The target is a YdhG-like domain-containing protein from Hymenobacteraceae.

Target sequence: MRSKTTTNQVDEYVDKLTPEKKLLAQEVRRIISGSVAHLEECVRWDCACYFFYGPVCYFASSRSGIHFGFFRGKELSDPHRRLVSRNGQYPHIKVRTLADIDETYFADLVREAVQLNQN

Starting minibinder sequence: GIDLDAAIERIAEFIRENLPEDRAKKYLALVDQAHGELKEVLAELGPNEEALMDVADKYARKISAIPPENDDEVPTKFDIIFQLAEVVMALQ

This is the structural model for those sequences.
Amino acid sequence: MRSKTTTNQVDEYVDKLTPEKKLLAQEVRRIISGSVAHLEECVRWDCACYFFYGPVCYFASSRSGIHFGFFRGKELSDPHRRLVSRNGQYPHIKVRTLADIDETYFADLVREAVQLNQN
Amino acid sequence: GIDLDAAIERIAEFIRENLPEDRAKKYLALVDQAHGELKEVLAELGPNEEALMDVADKYARKISAIPPENDDEVPTKFDIIFQLAEVVMALQ
């Protein structure tokens, strides 16, 4: 059995955030990790990224908080219309305070995004 | 398959449409450099997953290093980075 010690890249990414952003990122990260088993978590493309048969979602530092986004977000139902994009292809939710976090809704979006990759 | 030149041009068009000219020049220069490196990888190694993704990661770091001028530039930067990554994944 080959064993390889790796530093958790997302731990390091979150640890470098300002205290306010760290709190938000930790909560979003907890929700993502708890929604679907076996998501691959890594830092890539200057964000915390999640993969399951392809890219699923990410969170990243923004100027006013964090962004929680989806690589196939345009295909998600998003019945509460929380995902925004201007002219871009990768919609996100702006998370500026804990009040912006809807745990059940976020988890539902993650599950839907995972399902898209399995179709 | 995928037409790399056309895919990169679509990224370039996105940049021009969403950023003022002086900001766009910064991102366009990096996308052009990434384009050249991707062509070199393809010519030398073919659609090598590791080598192509190394280029995408390299240019994501370079693009991320450009400080955004305002809040609207932040999501535009991520869109550029993600579009480049998707082009790279499509080459594989």
């Amino acid at each position: 059995m080959r064993s390889k010690t790796t530093t958790n890249q997302v731990d390091e990414y979150v640890d470098k955030l300002t205290p306010e952003k760290k709190l938000l990122a930790q909560e979003v990260r907890r929700i993502i990790s708890g929604s679907v088993a076996h998501l691959e978590e890594c830092v890539r493309w200057d964000c915390a990224c999640y993969f399951f048969y392809g890219p699923v979602c990410y969170f990243a530092s923004s100027r006013s908080g964090i962004h929680f986004g989806f690589f196939r977000g345009k295909e998600l139902s998003d019945p509460h219309r929380r995902l925004v994009s201007r002219n871009g292809q990768y919609p996100h939710i702006k998370v500026r305070t804990l009040a912006d976090i809807d745990e059940t809704y976020f988890a539902d979006l993650v599950r839907e995004a995972v399902q898209l990759n399995q179709n | 398959g995928i037409d790399l030149d056309a895919a990169i041009e679509r990224i370039a068009e996105f940049i021009r449409e969403n950023l003022p000219e002086d900001r766009a020049k910064k991102y366009l220069a990096l996308v052009d450099q990434a384009h050249g490196e991707l062509k070199e990888v393809l010519a030398e190694l073919g659609p090598n997953e590791e080598a192509l993704m190394d280029v995408a990661d390299k240019y994501a770091r370079k693009i991320s290093a450009i400080p955004p001028e305002n809040d609207d530039e932040v999501p535009t930067k991520f869109d550029i980075i993600f579009q480049l990554a998707e082009v790279v994944m499509a080459l594989q």

Every structure and binding outcome here is a prediction from a modelled interface, not a measurement.

## Two phenylalanines in helix 4

What happens with F to M at position 78 and F to Y at position 82? The variant ranks far worse than the starting design, which remains the reference, the best design so far.

In the reference, binder F78 lies against target D46 and A60, while binder F82 nestles among target W45, C47, Y58, F71 and Y90. The variant cannot be placed reliably on the target. Burying a hydroxyl in that largely aromatic pocket may be costly, as may losing the ring at 78.

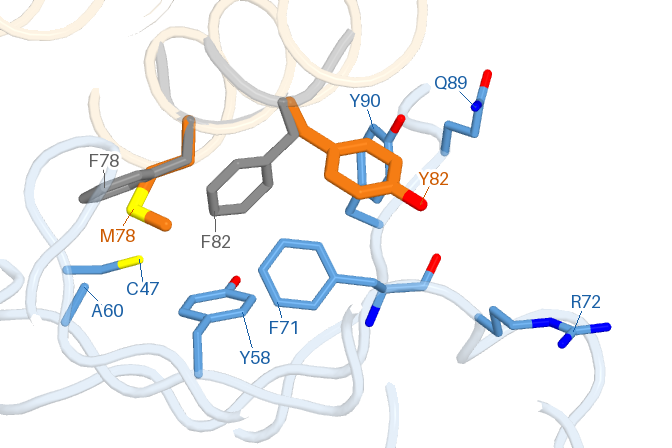
F to M at 78 and F to Y at 82, overlaid on the reference pose, with old side chains gray, new ones orange and target residues, including Y58, F71 and Y90, blue. Dashes in these pictures mark polar contacts in a single prediction; the text counts only contacts that most of the models share.

## Larger side chains in helix 3

How does the binder take A to I at position 60 and S to R at position 64? The pair is predicted to impair binding severely.

Binder A60 originally rests on target W45, and binder S64 hydrogen-bonds to target D46. No convincing complex emerges after the change, perhaps because the larger side chains crowd a close-fitting surface.

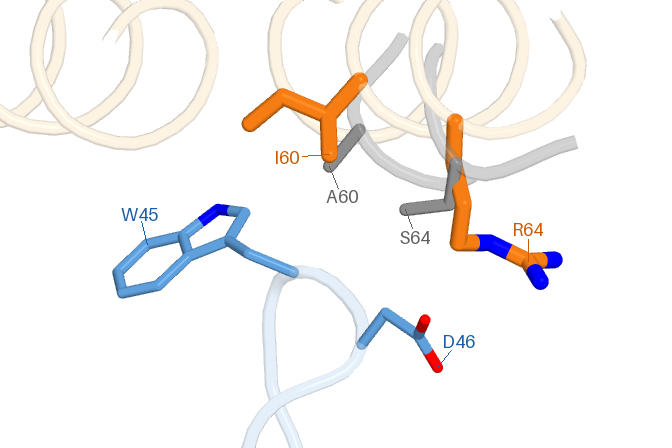
A to I at 60 and S to R at 64, beside target W45 and D46.

## Leucine in helix 1

What does F to L at position 14 do? The modelled interaction gets much weaker.

The phenylalanine sits against target G88, whereas leucine only grazes target N87. Binder D79 also loses its contact with target G88 and its hydrogen bonds to the backbone of target Q89 and Y90. The ring may hold this target loop where helix 4 can engage it.

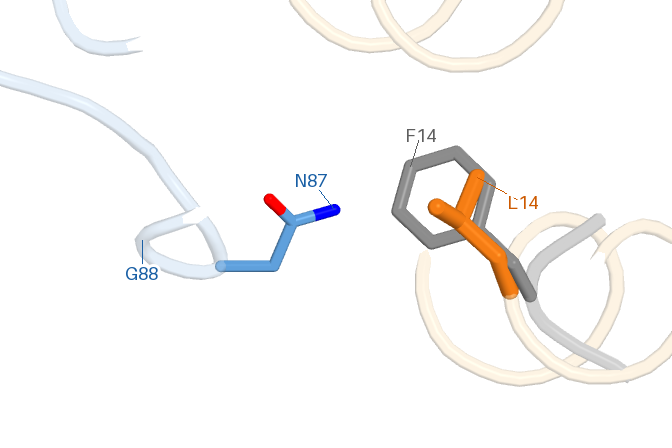
F to L at 14, next to target N87 and G88.

## A longer acid at 54

Does D to E at position 54 matter? The variant ranks about the same, and the reference stays.

Neither acid makes a lasting contact with the target from this helix 3 site. Elsewhere, binder D71 gains a hydrogen bond to the backbone of target R63 while binder S64 loses its bond to target D46, changes that may cancel.

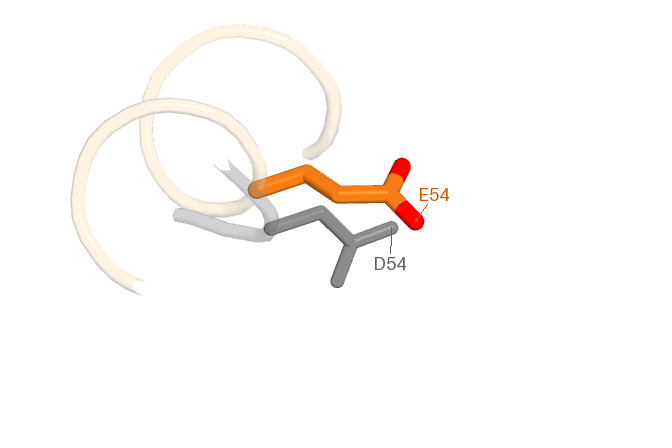
D to E at 54, with no target residue close enough to show.

## Serine at 71

What follows from D to S at position 71? This mutation is expected to hurt badly.

Binder D71, in helix 4, lies against target R63 and forms a salt bridge with it. With serine, the binder has no dependable placement, suggesting that the charge pair helps anchor it.

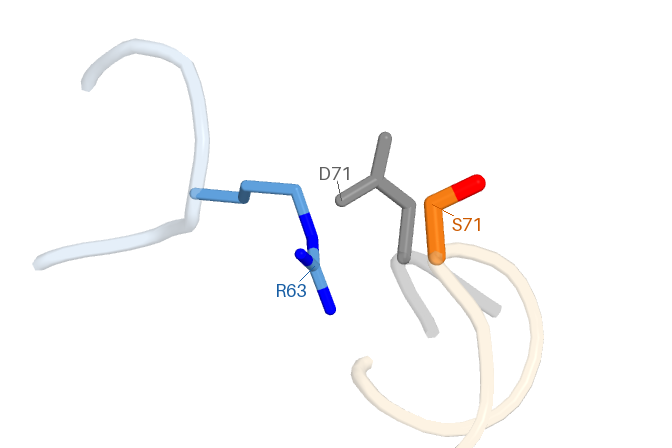
D to S at 71, beside target R63.

## Neighboring turns of helix 4

How do Q to L at position 83 and E to D at position 86 fare? The variant ranks far better and becomes the reference, carrying both mutations forward.

Binder Q83 only brushes target Y90, but L83 packs against it, and the shorter acid at 86 keeps a hydrogen bond to the same tyrosine. Binder F14 also shifts from target G88 to N87 and Q89. A nonpolar side chain covering an aromatic ring is a plausible source of the gain, though neither mutation is tested alone.

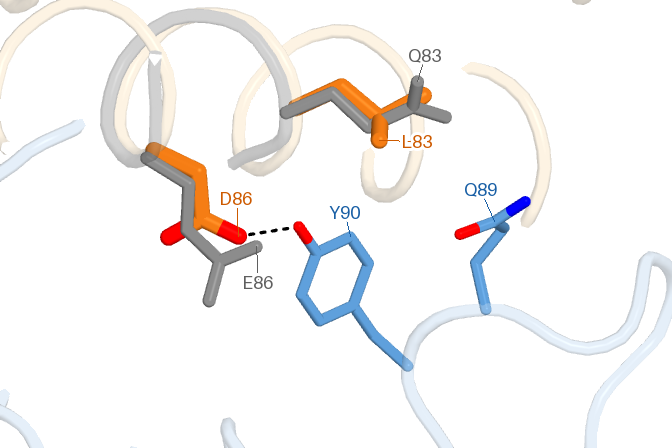
Q to L at 83 and E to D at 86, near target Q89 and Y90.

## A pair of glutamines

What about F to Q at position 14 with D to Q at position 72? Together they are predicted to impair binding sharply.

In the reference, binder F14 contacts target N87 and Q89, and binder D72 forms a salt bridge with target R86. The variant yields no trustworthy bound arrangement, possibly because it gives up two holds on one loop.

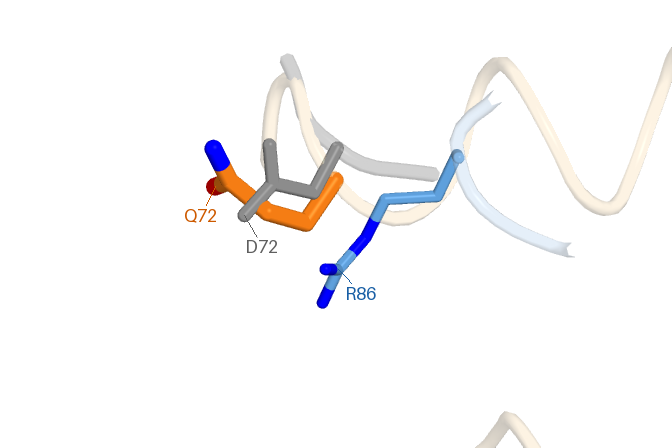
D to Q at 72, overlaid on the reference pose near target R86.

## Changes at 61 and 75

Where do R to Y at position 61 and P to A at position 75 leave the design? It ranks worse.

Binder R61 skims target D46, while tyrosine finds no steady partner. Binder P75 leans on target R86, while alanine only grazes target H67 and H92. New hydrogen bonds appear elsewhere, but binder M53 comes away from target R44 and W45, so lost packing may outweigh them.

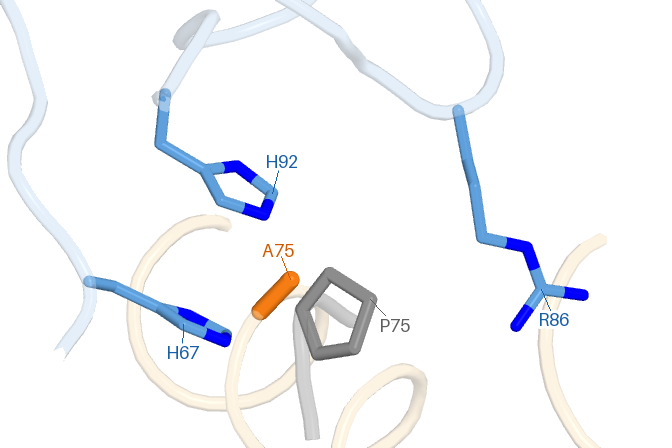
P to A at 75, with target H67, R86 and H92.

## Smaller side chains in helix 3

What is the effect of E to S at position 49 and M to A at position 53? The modelled interaction gets weaker.

Position 49 has no stable target contact either way. Binder M53 spans target R44 and W45, whereas alanine hardly reaches R44, making the shortened side chain at 53 the likelier cause. Binder D57 also loses its hydrogen bond to the backbone of target W45.

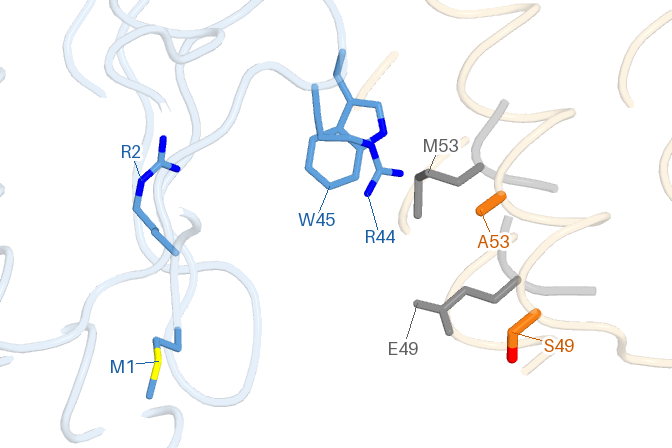
E to S at 49 and M to A at 53, with target M1, R2, R44 and W45.

## Leucine and tryptophan

How does F to L at position 14 combine with F to W at position 82? The variant ranks far worse.

Binder F82 fills the aromatic pocket and makes a backbone hydrogen bond to target Y90, while binder F14 covers target N87 and Q89. The variant has no reliable pose to compare. Tryptophan may be too large, but leucine at 14 is already unfavorable alone in the starting design, so the cause is uncertain.

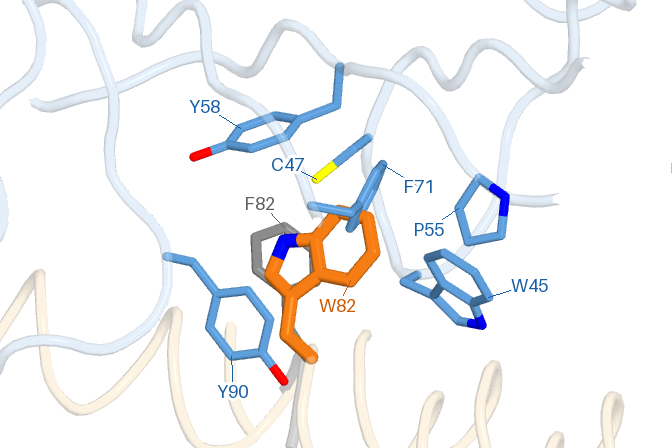
F to W at 82, overlaid on the reference pose among target W45, C47, P55, Y58, F71 and Y90.

## Changes at 18 and 50

What comes of N to Y at position 18 and E to Q at position 50? They are expected to hurt considerably.

In helix 1, tyrosine touches target N87 as asparagine does. In helix 3, neutral glutamine gives up the salt bridge between binder E50 and target R44. That loss may contribute, along with lost hydrogen bonds from binder D57 and T76 to target W45 and N87, respectively.

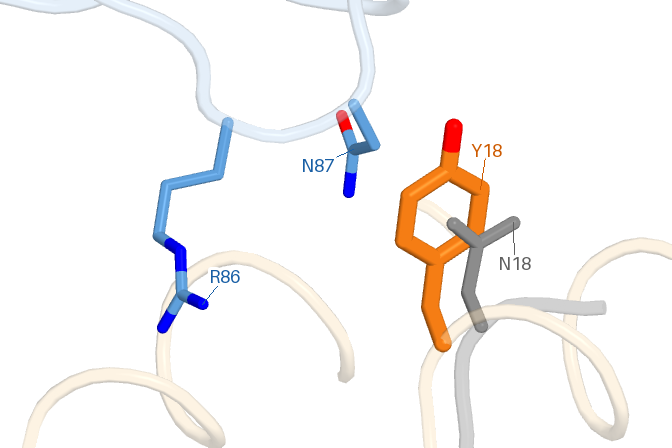
N to Y at 18, beside target R86 and N87.

## Changes at 57 and 82

How does the design respond to D to N at position 57 and F to L at position 82? It ranks far worse.

Binder D57 normally pairs with target R44 and bonds to the backbone of target W45, while binder F82 occupies the adjoining pocket. The variant's placement is too uncertain to read contacts from. Leucine may underfill the pocket, although the lost charge could also matter.

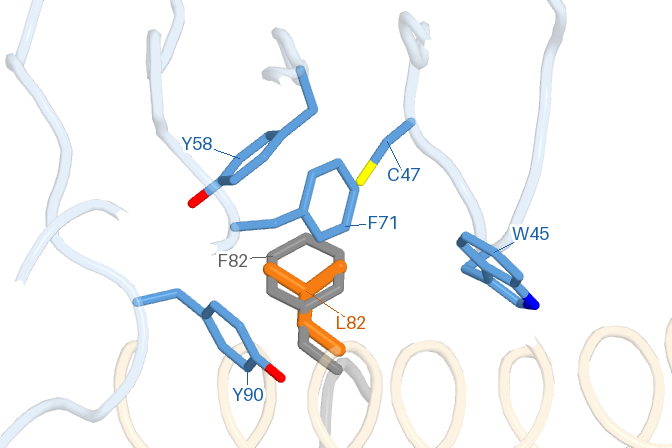
F to L at 82, among target W45, C47, Y58, F71 and Y90.

## Two glutamates

What do E to G at position 49 and E to D at position 69 bring? The modelled interaction gets much weaker.

Direct contacts explain little: position 49 has no steady partner, and the binder's loop residue 69 loses only a glancing touch on target R63. Glycine may loosen helix 3, which would fit binder M53 slipping off target R44.

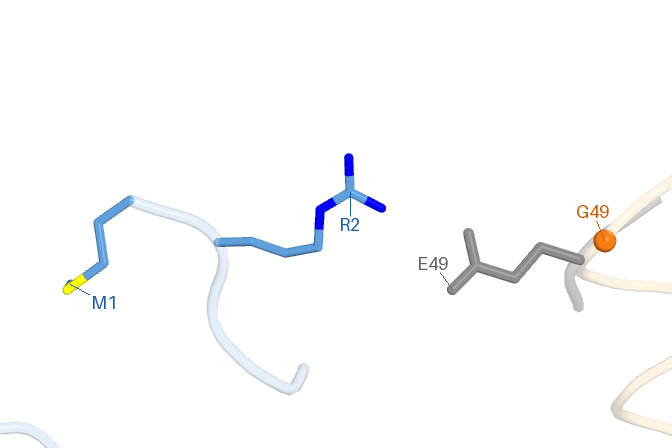
E to G at 49, near target M1 and R2.

## Charge along helix 4

What happens with V to E at position 74 and K to Q at position 77? The pair is predicted to improve binding, and both join the reference.

Binder E74 keeps valine's packing against target S62 and R63 and adds a hydrogen bond to the R63 backbone. Position 77 has no persistent contact before or after. The new bond may explain the gain, though both mutations also make the binder more negative, which could suit this arginine-rich surface.

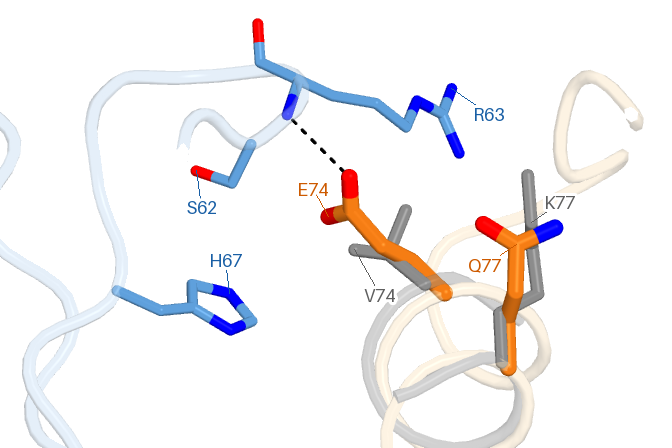
V to E at 74 and K to Q at 77, with target S62, R63 and H67.

## Moving an acid

How do E to M at position 74 and F to E at position 78 compare with the reference? The variant ranks worse.

Binder residue 74 leaves target S62 and R63 for V84, S85 and R86. At 78, packing on target A60 and H67 gives way to contact with target Y58 and a hydrogen bond to H67. The binder appears to shift, and its D71 loses the salt bridge to target R63.

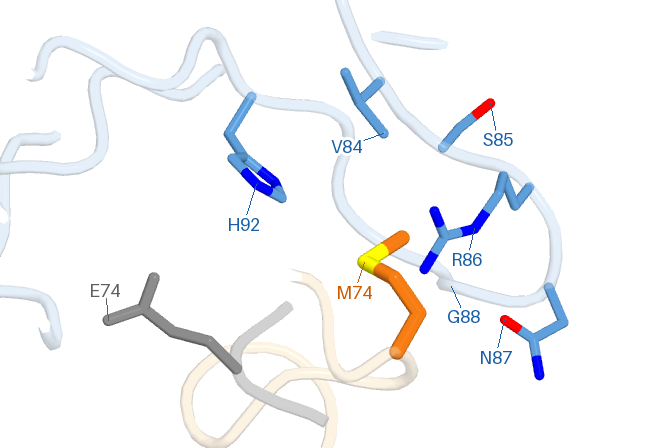
E to M at 74, with the old binder overlaid on the new pose near target V84, S85 and R86.

## Aspartate at 75

What does P to D at position 75 change? The modelled interaction gets stronger, and this variant becomes the reference.

Proline rests against target R86, whereas aspartate hydrogen-bonds to target H92 and forms a salt bridge with target K94. These strand residues seem to reward a carboxylate with interactions that neither proline nor the earlier alanine can offer.

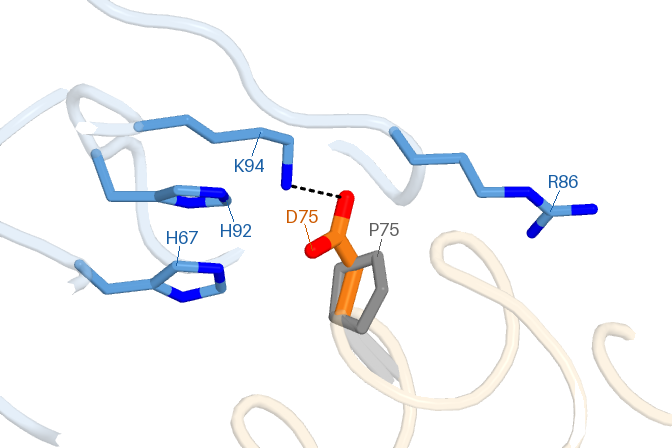
P to D at 75, among target H67, R86, H92 and K94.

## Changes at 56 and 64

What about A to L at position 56 with S to P at position 64? The combination is expected to hurt greatly.

Leucine makes fuller contact with target W45 than alanine does, but proline loses serine's hydrogen bond to target D46. Binder M53 also leaves target R44 and W45, and binder D57 loses its bond to the W45 backbone. Proline may distort helix 3, or leucine may displace its neighbors.

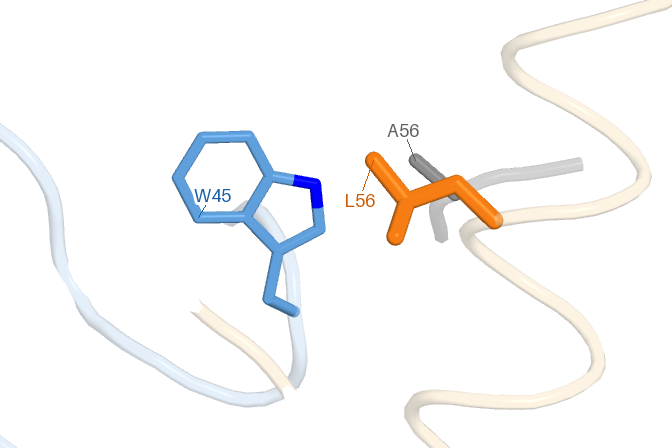
A to L at 56, beside target W45.

## Revisiting 83 and 86

Where do L to V at position 83 and D to E at position 86 lead? Predicted binding is essentially unchanged, so the reference keeps L83 and D86.

Valine still packs against target Y90, and glutamate still hydrogen-bonds to it. This hints that the earlier gain owes more to a nonpolar residue at 83 than to the length of the acid at 86.

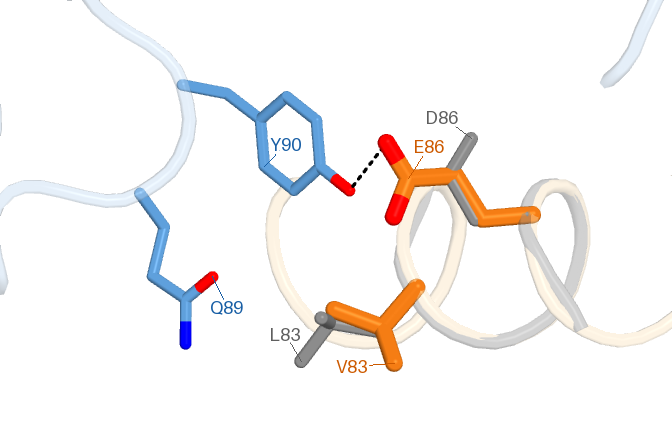
L to V at 83 and D to E at 86, near target Q89 and Y90.

## Charge along helix 3

How do M to E at position 53 and D to N at position 57 fare? The variant ranks about level with the reference, and neither mutation is kept.

Binder E53 retains packing on target W45 and adds a hydrogen bond to it, while binder N57 preserves the bond to its backbone. Both positions lose contact with target R44, for which the new bond may compensate. Tolerance of N57 here points toward leucine at 82 as the problem in the earlier pairing.

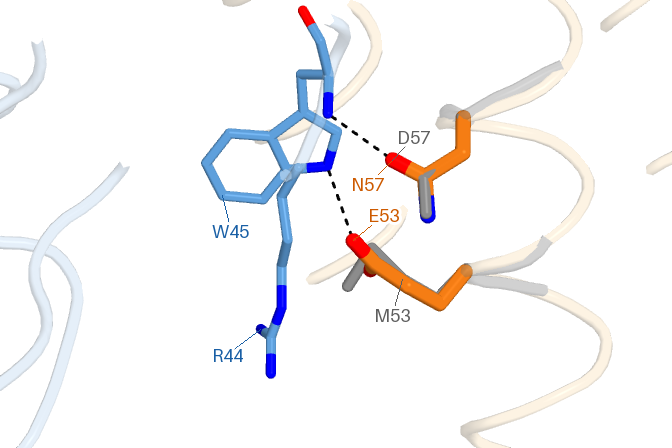
M to E at 53 and D to N at 57, beside target R44 and W45.

## What the predictions favor

The best design overall ranks far better than the start. It carries V to E at position 74, P to D at 75, K to Q at 77, Q to L at 83 and E to D at 86, all in helix 4.

Final sequence: GIDLDAAIERIAEFIRENLPEDRAKKYLALVDQAHGELKEVLAELGPNEEALMDVADKYARKISAIPPENDDEEDTQFDIIFLLADVVMALQ

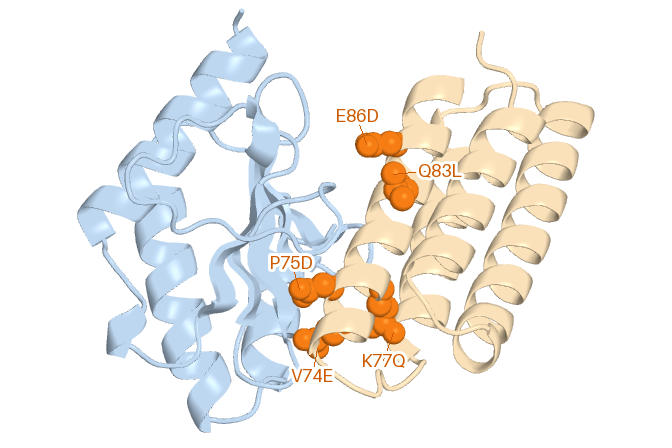
The whole final complex, with the target pale blue, the binder pale orange and side chains that differ from the start as orange spheres.

The predictions favor a nonpolar center. Binder F82 sits in the pocket lined by target W45, Y58, F71 and Y90, with binder F78 alongside. Leucine or valine at 83 and an acid at 86 suit target Y90. Binder F14 appears to support the loop around target N87, while a long side chain at 53 and a hydrogen-bonding one at 57 engage target W45.

Around that center, they favor well-placed acids: binder D71 and E74 at target R63, binder D72 at target R86, and binder D75 at target H92 and K94. Binder E50, opposite target R44, may also be worth keeping.

The clearest changes to avoid are leucine at 14 and serine at 71, each unfavorable alone. Paired mutations argue, less conclusively, against replacing F78 or F82, enlarging binder A60 and S64, or putting glycine or proline into helix 3.